# Design review: a minibinder against a DUF2087 protein

The target was a DUF2087 domain-containing protein from Micrococcales.

Target sequence: MDRARSSDPTGVGDPAPATPPASVARFFRHGTLPVMPRRLADRDRVLAYVASRTLPVDDPVGERALTLRLAELTRDPVGLRRALVDAGLVTRTRDGAEYWRTRVTEFDAL

Starting binder sequence: SEEEEEERRAKLSLIGMARRMYRKLVKYGVSKEVAEDYLRRLVEAAERGDFAEFRRINHEAKALFERAEAAQ

Structure prediction before any mutation:
Amino acid sequence: MDRARSSDPTGVGDPAPATPPASVARFFRHGTLPVMPRRLADRDRVLAYVASRTLPVDDPVGERALTLRLAELTRDPVGLRRALVDAGLVTRTRDGAEYWRTRVTEFDAL
Amino acid sequence: SEEEEEERRAKLSLIGMARRMYRKLVKYGVSKEVAEDYLRRLVEAAERGDFAEFRRINHEAKALFERAEAAQ
């Protein structure tokens, strides 16, 4: 019937919930990420949530579109975008015009 | 060069995406002939570095499997 709840990555187009799950909720205030978590494990988990919230698996997007989505989560969308790339969650073309996911995350099943 | 290696990595990532699209199309009942055509077009675009064309073809294929999925 409704296949939107499948954990299969083919559920492209269904972003992670706007309300952060309990595992990362403490890092968000009023829906935004005011500072990056200090501990690396927390940073990795927050970035995983951000990736699943903003960029569907197997659905490349343009730089402007991704940056606008990230701006809903932070005052530094360019920095957060860079962090997603540095974490290996997202990659891009050499000219930075196109971005896409390189890994599924624990939040893609939500 | 480092730039060439970075571009190769991006192309391989996109070829992996194209293969996943092929499997999705077949899973939802799209004929193998149609799915193979999409795979060829996606791989060729990735190989020549035409990433905008890749995105366009990928969106077309995605719309097809979403319609096929909805019809089931």

Every structure here was computed, and every statement about binding was inferred from those models without any measurement.

## Contacts around target D58, T93 and R94

The first candidate, K24→R in the binder's first helix, was predicted to improve binding. The lysine had rested against target T10 and formed a salt bridge with target D58. The arginine kept that bridge and lay against target V12 and D58 instead of T10. Its broad guanidinium group probably suited a site where one side chain could both pair with an acid and cover the nearby loop surface. R24 entered the working design.

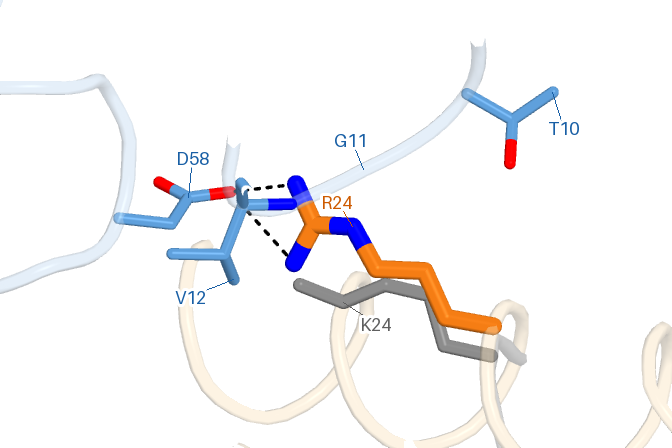
Binder K24→R is shown with the old side chain in gray, the new one in orange, and target T10, G11, V12 and D58 in blue. Each close-up shows one of several predicted models, with close polar atoms joined by dashes; some don't hold up in repeat predictions, and the text doesn't count them.

F51→E, in the binder's third helix, was predicted to impair binding severely. The phenylalanine had leaned on target T93, and with glutamate in its place the binder could not be placed reliably on the target. A likely explanation was that a charged group made a poor substitute for the ring's nonpolar surface. F51 stayed.

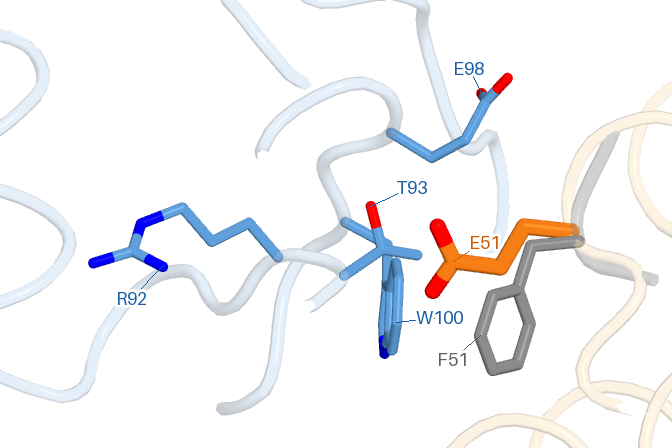
Binder F51→E is overlaid on the earlier pose, beside target R92, T93, E98 and W100.

The next candidate combined E3→K and K27→L in the first helix and was predicted to impair binding. Binder E3 had only grazed target R94, whereas K3 lay against it, bringing positive side chains together. Neither lysine nor leucine at binder position 27 held a steady target contact. Repulsion from R94 was plausible, but the replacements were not tested apart, and both were dropped.

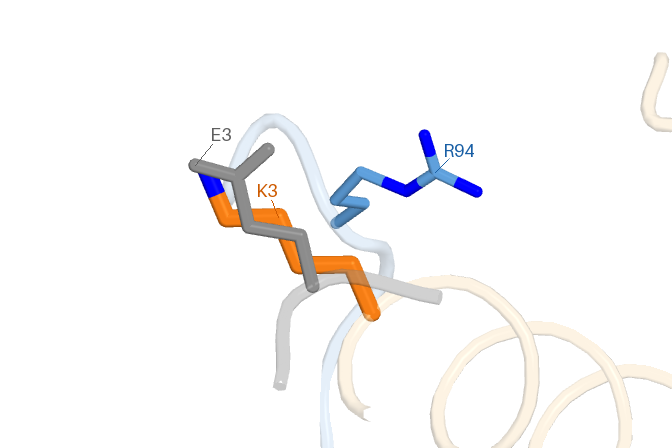
Binder E3→K is shown next to target R94.

A large predicted impairment followed when E7→A was paired with R24→F, also in the first helix. Binder E7 had brushed target R94, and the alanine made no lasting contact. R24 had been paired with target D58, while F24 settled against target E98 and W100 in a different binding pose. Losing the salt bridge may have let the binder shift, though E7→A could have contributed. The working design kept E7 and R24.

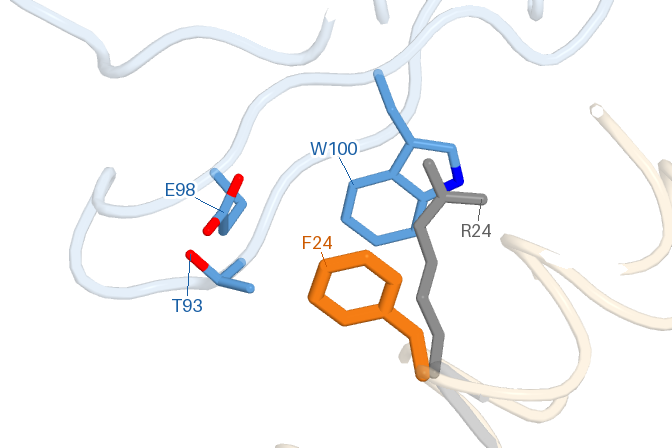
Binder R24→F is shown near target T93, E98 and W100, with the old binder overlaid on the new pose.

## Target W100 and the loop from D58 to P60

With S13→Q in the first helix, predicted binding was greatly impaired. The binder's serine had formed a hydrogen bond to W100, on a strand of the target, and the glutamine candidate gave no trustworthy complex. Glutamine can also form hydrogen bonds, so its extra length was the more likely problem. The replacement was discarded.

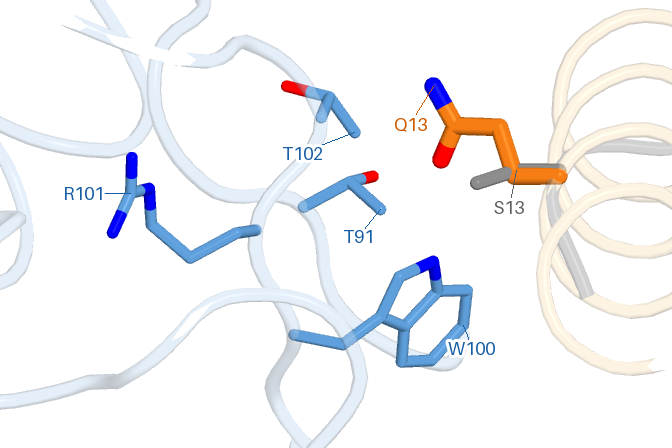
Binder S13→Q is superimposed on the earlier pose, with target T91, W100, R101 and T102.

One turn along the same helix, M17→I was predicted to improve binding. Methionine and isoleucine both sat against target D58, P60 and W100, so the contacts alone did not explain the gain. Perhaps the branched, less flexible isoleucine fitted more snugly between the proline and tryptophan rings. I17 joined R24 in the working design.

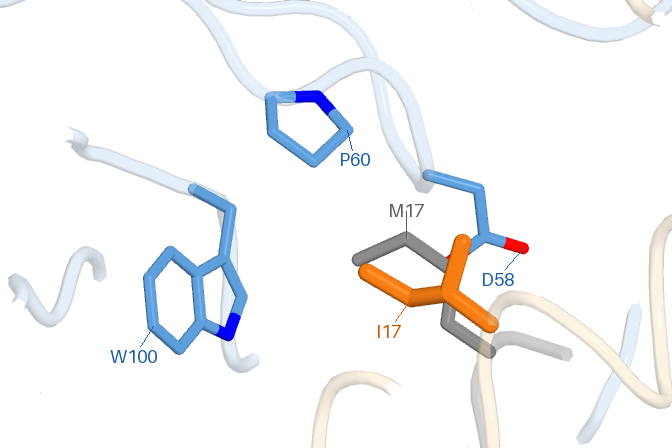
Binder M17→I is shown among target D58, P60 and W100.

N58→H, in the binder's third helix, was predicted to impair binding sharply. Like the asparagine, the histidine formed a hydrogen bond to the backbone of target D58. It also pressed against target P60, while binder I17 lost its own contact with that proline. The bulkier ring may have gained its contact at the expense of a more useful one, and N58 was retained.

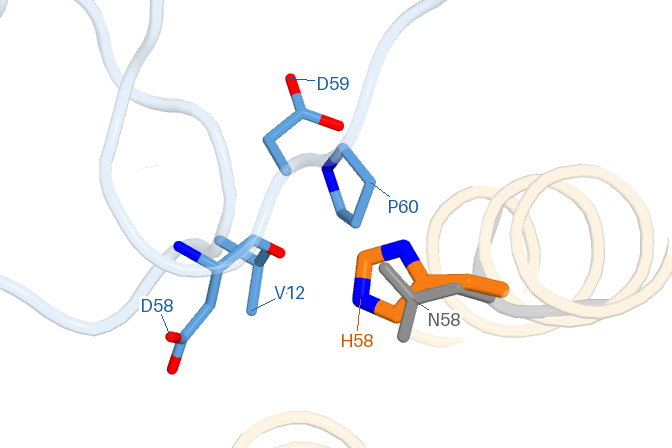
Binder N58→H is shown with target V12, D58, D59 and P60.

Together, the third-helix replacements F51→Y and K62→A were predicted to impair binding severely. Binder F51 had touched target T93, and K62 had lain along target V12 and D59, forming a salt bridge with the latter. No dependable pose emerged for the candidate. Alanine removed the charge and reach of the lysine, and tyrosine added a polar hydroxyl to the ring, but their effects could not be separated. Neither was kept.

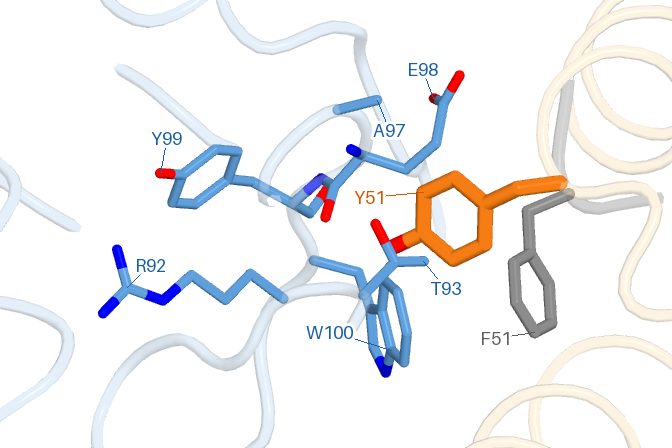
Binder F51→Y is overlaid on the earlier pose, near target T93, E98, Y99 and W100.

The candidate carrying N58→K was predicted to impair binding by a wide margin. The hydrogen bond to the backbone of target D58 survived, but binder R24 no longer packed against target D58, nor binder K62 against target D59. Although a positive charge might seem suited to this acidic loop, the long side chain apparently disturbed its neighbors. As with histidine, a larger residue kept the local bond and cost contacts elsewhere, so N58 remained.

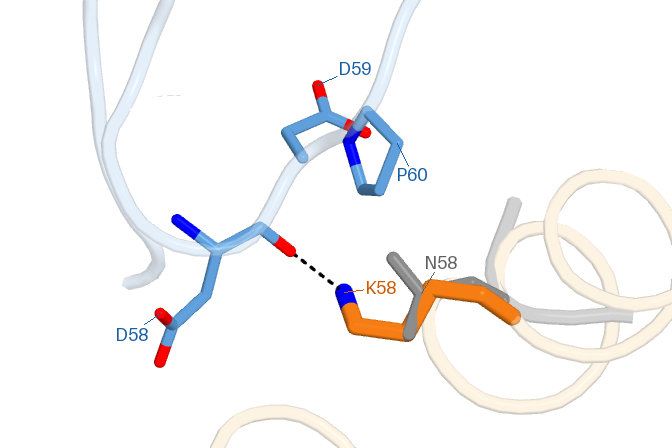
Binder N58→K is shown beside target D58, D59 and P60.

Restoring the original lysine with R24→K was predicted to impair binding. The binder's arginine had covered target V12 and D58 and formed a salt bridge with D58, whereas the lysine scarcely reached that aspartate. The bridge between binder K62 and target D59 also disappeared. This agreed with the first candidate and suggested that R24, which stayed, helped seat the acidic loop against both helices.

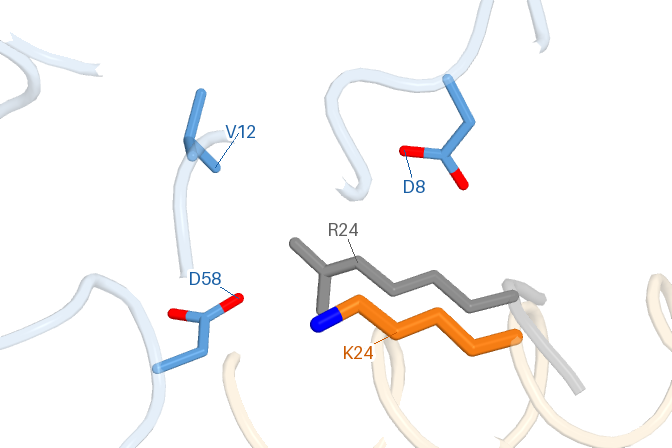
Binder R24→K is shown with target D8, V12 and D58.

F54→E and H59→K, made together in the third helix, strongly impaired predicted binding. Binder F54 had rested on target P60, while H59 had no steady target contact in the working design. The candidate yielded no convincing arrangement of the two chains. Exchanging an aromatic ring beside a proline for a carboxylate was the more obvious suspect, though it was never tested alone. Both replacements were set aside.

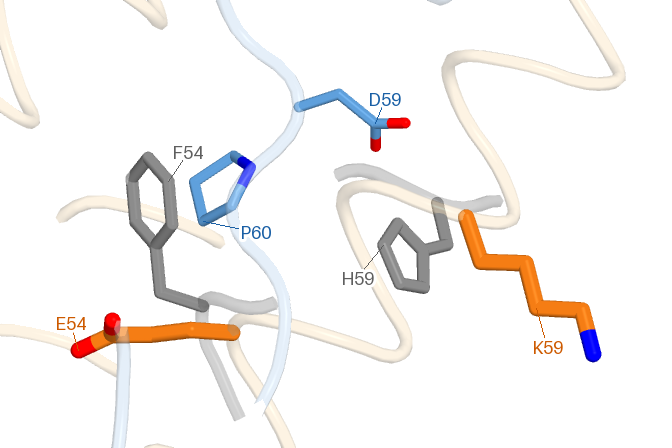
Binder F54→E and H59→K are superimposed on the earlier pose, next to target D59 and P60.

On its own, K62→Q was predicted to impair binding heavily. The binder's lysine had contacted target V12 and paired with target D59, and with glutamine the pose became unreliable. Glutamine is polar and fairly long but uncharged, which pointed to the salt bridge as the important feature. The earlier candidate containing K62→A fitted that reading. K62 was kept.

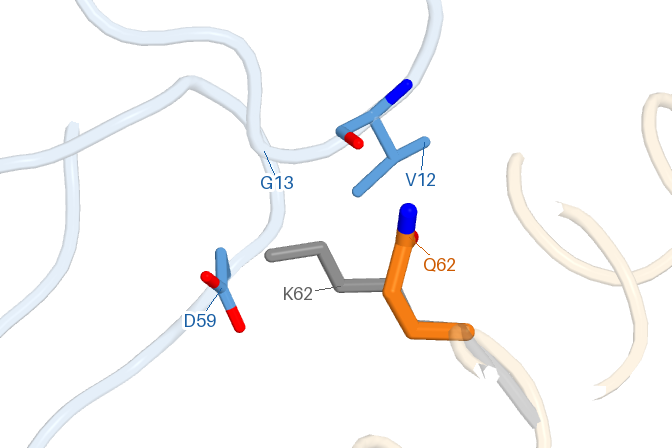
Binder K62→Q is overlaid on the earlier pose, with target V12, G13 and D59.

## The target's strands and flanking loops

Pairing S13→D in the first helix with E69→K in the third was predicted to improve binding. Binder D13 kept the hydrogen bond to target W100 and also packed against it. At binder position 69, a faint contact with target P9 and G11 gave way to a faint one with T10. Elsewhere, binder E6 gained a salt bridge with target R94, although binder K62 lost contact with target V12 and binder E66 came close to the like-charged target D14.

Aspartate is shorter than glutamine, consistent with a preference for compact polar residues at position 13, but neither replacement could be credited alone. Both entered the working design.

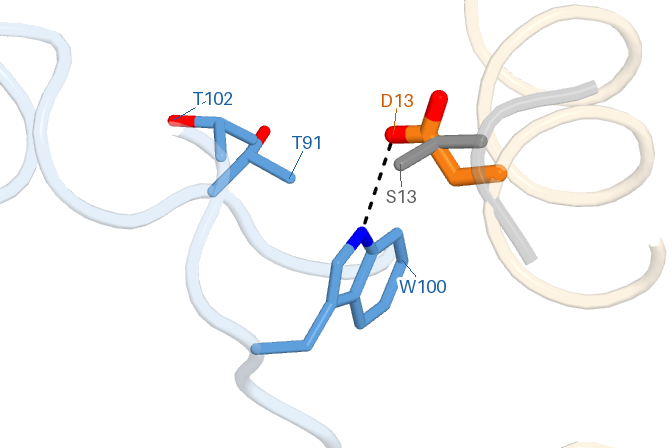
Binder S13→D is shown beside target T91, W100 and T102.

R55→K, in the third helix, left predicted binding essentially unchanged. The arginine had spread across target P60, V61, G62 and E98, while the lysine kept only the packing against P60 and the salt bridge to E98. Binder F51 gained contact with target W100, and binder K62 shifted its packing from target D59 to V12. Meanwhile, binder E3 lost a bridge to target R94, and binder L14 lost contact with target W100. The gains and losses may have balanced around the preserved charge pair. The working design kept R55.

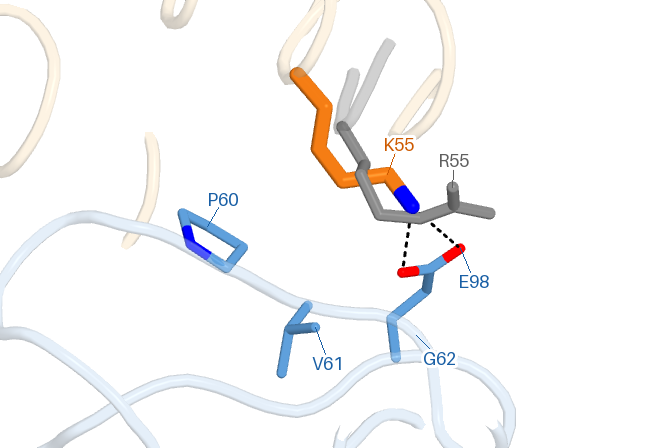
Binder R55→K is shown with target P60, V61, G62 and E98.

Shortening a first-helix side chain through I17→V was predicted to impair binding. Isoleucine had reached target D58, P60 and W100, but valine reached only D58. Both residues are branched, so the position seemed to need enough length to span the loop and the strand as well as a suitable shape. I17 stayed.

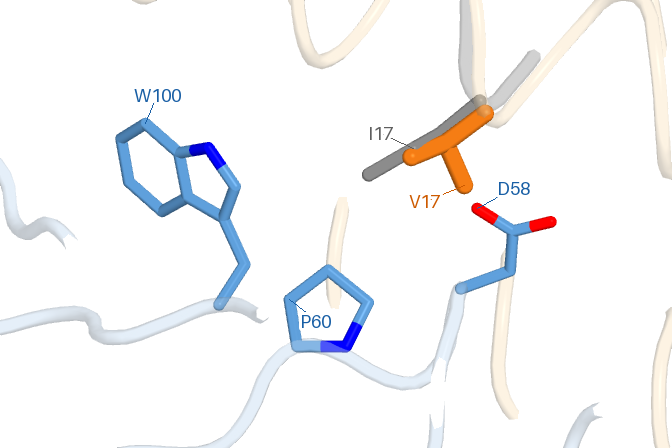
Binder I17→V is shown among target D58, P60 and W100.

For L14→Q combined with I17→M, the prediction was severely impaired binding. Both first-helix residues had lain against target W100, with I17 also touching target D58 and P60, and the candidate had no credible pose. Methionine had supported a pose in earlier designs, which cast suspicion on the polar glutamine beside the tryptophan, although that replacement was not isolated. Neither was adopted.

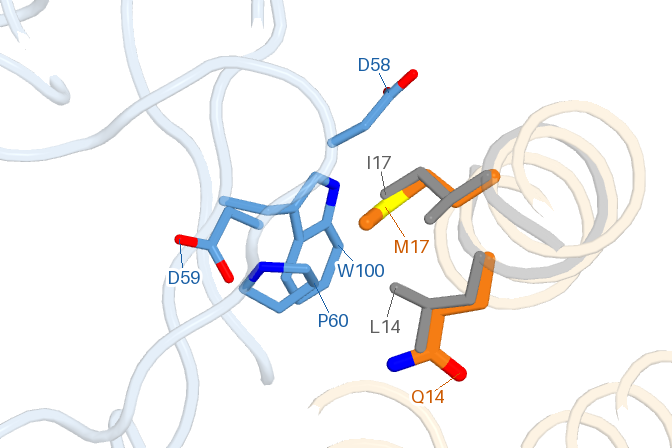
Binder L14→Q and I17→M are overlaid on the earlier pose, near target D58, D59, P60 and W100.

A candidate with E3→K in the first helix and A52→F in the third was predicted to impair binding greatly. In the working design, binder E3 formed a salt bridge with target R94, and binder A52 just skimmed target E98. After the replacements, the complex could not be modelled with confidence. Charge reversal beside R94, crowding near E98, or both could have been responsible. The working design was left as it stood.

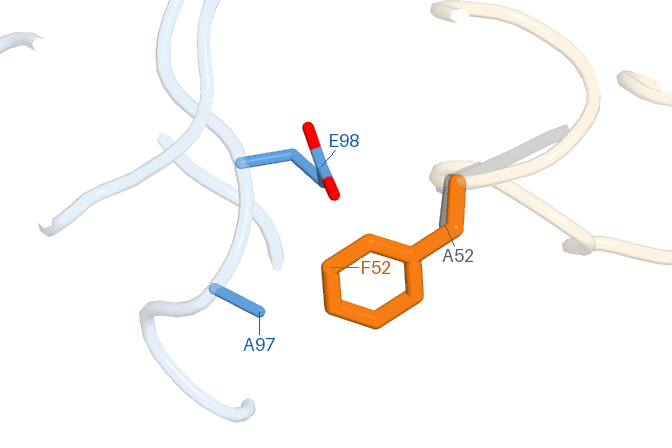
Binder A52→F is superimposed on the earlier pose, beside target A97 and E98.

## The interface as a whole

The best design overall carried S13→D, M17→I, K24→R and E69→K. It was predicted to bind far better than the starting design, and its interface was modelled with confidence.

Final binder sequence: SEEEEEERRAKLDLIGIARRMYRRLVKYGVSKEVAEDYLRRLVEAAERGDFAEFRRINHEAKALFERAKAAQ

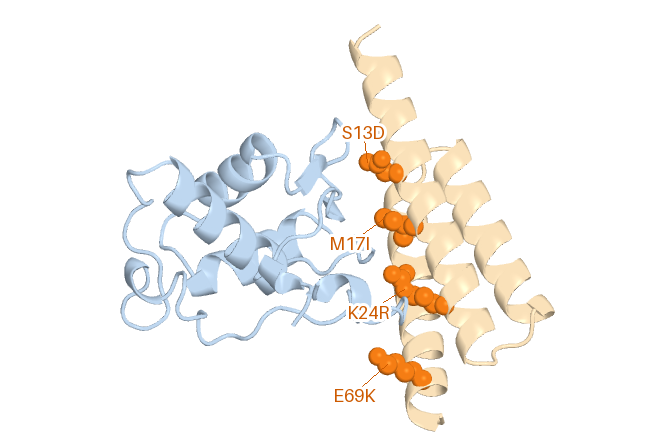
The whole final complex is shown with the target in pale blue, the binder in pale orange, and the side chains that differ from the start as orange spheres.

The predictions favored a nonpolar center against target P60 and W100. Binder A10, L14 and I17 covered the tryptophan, and isoleucine was preferred to both methionine and valine at position 17. Nearby, the favored designs kept phenylalanine at binder positions 51 and 54. They also used compact polar side chains for hydrogen bonds: aspartate or serine at binder position 13 for target W100, and asparagine at binder position 58 for the backbone of target D58.

Around that center, the models favored complementary charges. Binder R20 and R24 paired with target D58, binder K62 with target D59, binder R55 with target E98, and binder E3 and E6 with target R94. Arginine was preferred to lysine at position 24, while either served at position 55.

The clearest things to avoid in the binder, according to the predictions, were glutamine at position 13, histidine or lysine at 58, glutamate at 51, and loss of the positive charge at 62. Lysine at 3, glutamine at 14, phenylalanine at 24 or 52, and glutamate at 54 also appeared in disfavored candidates, but only alongside other replacements, so those warnings were less certain.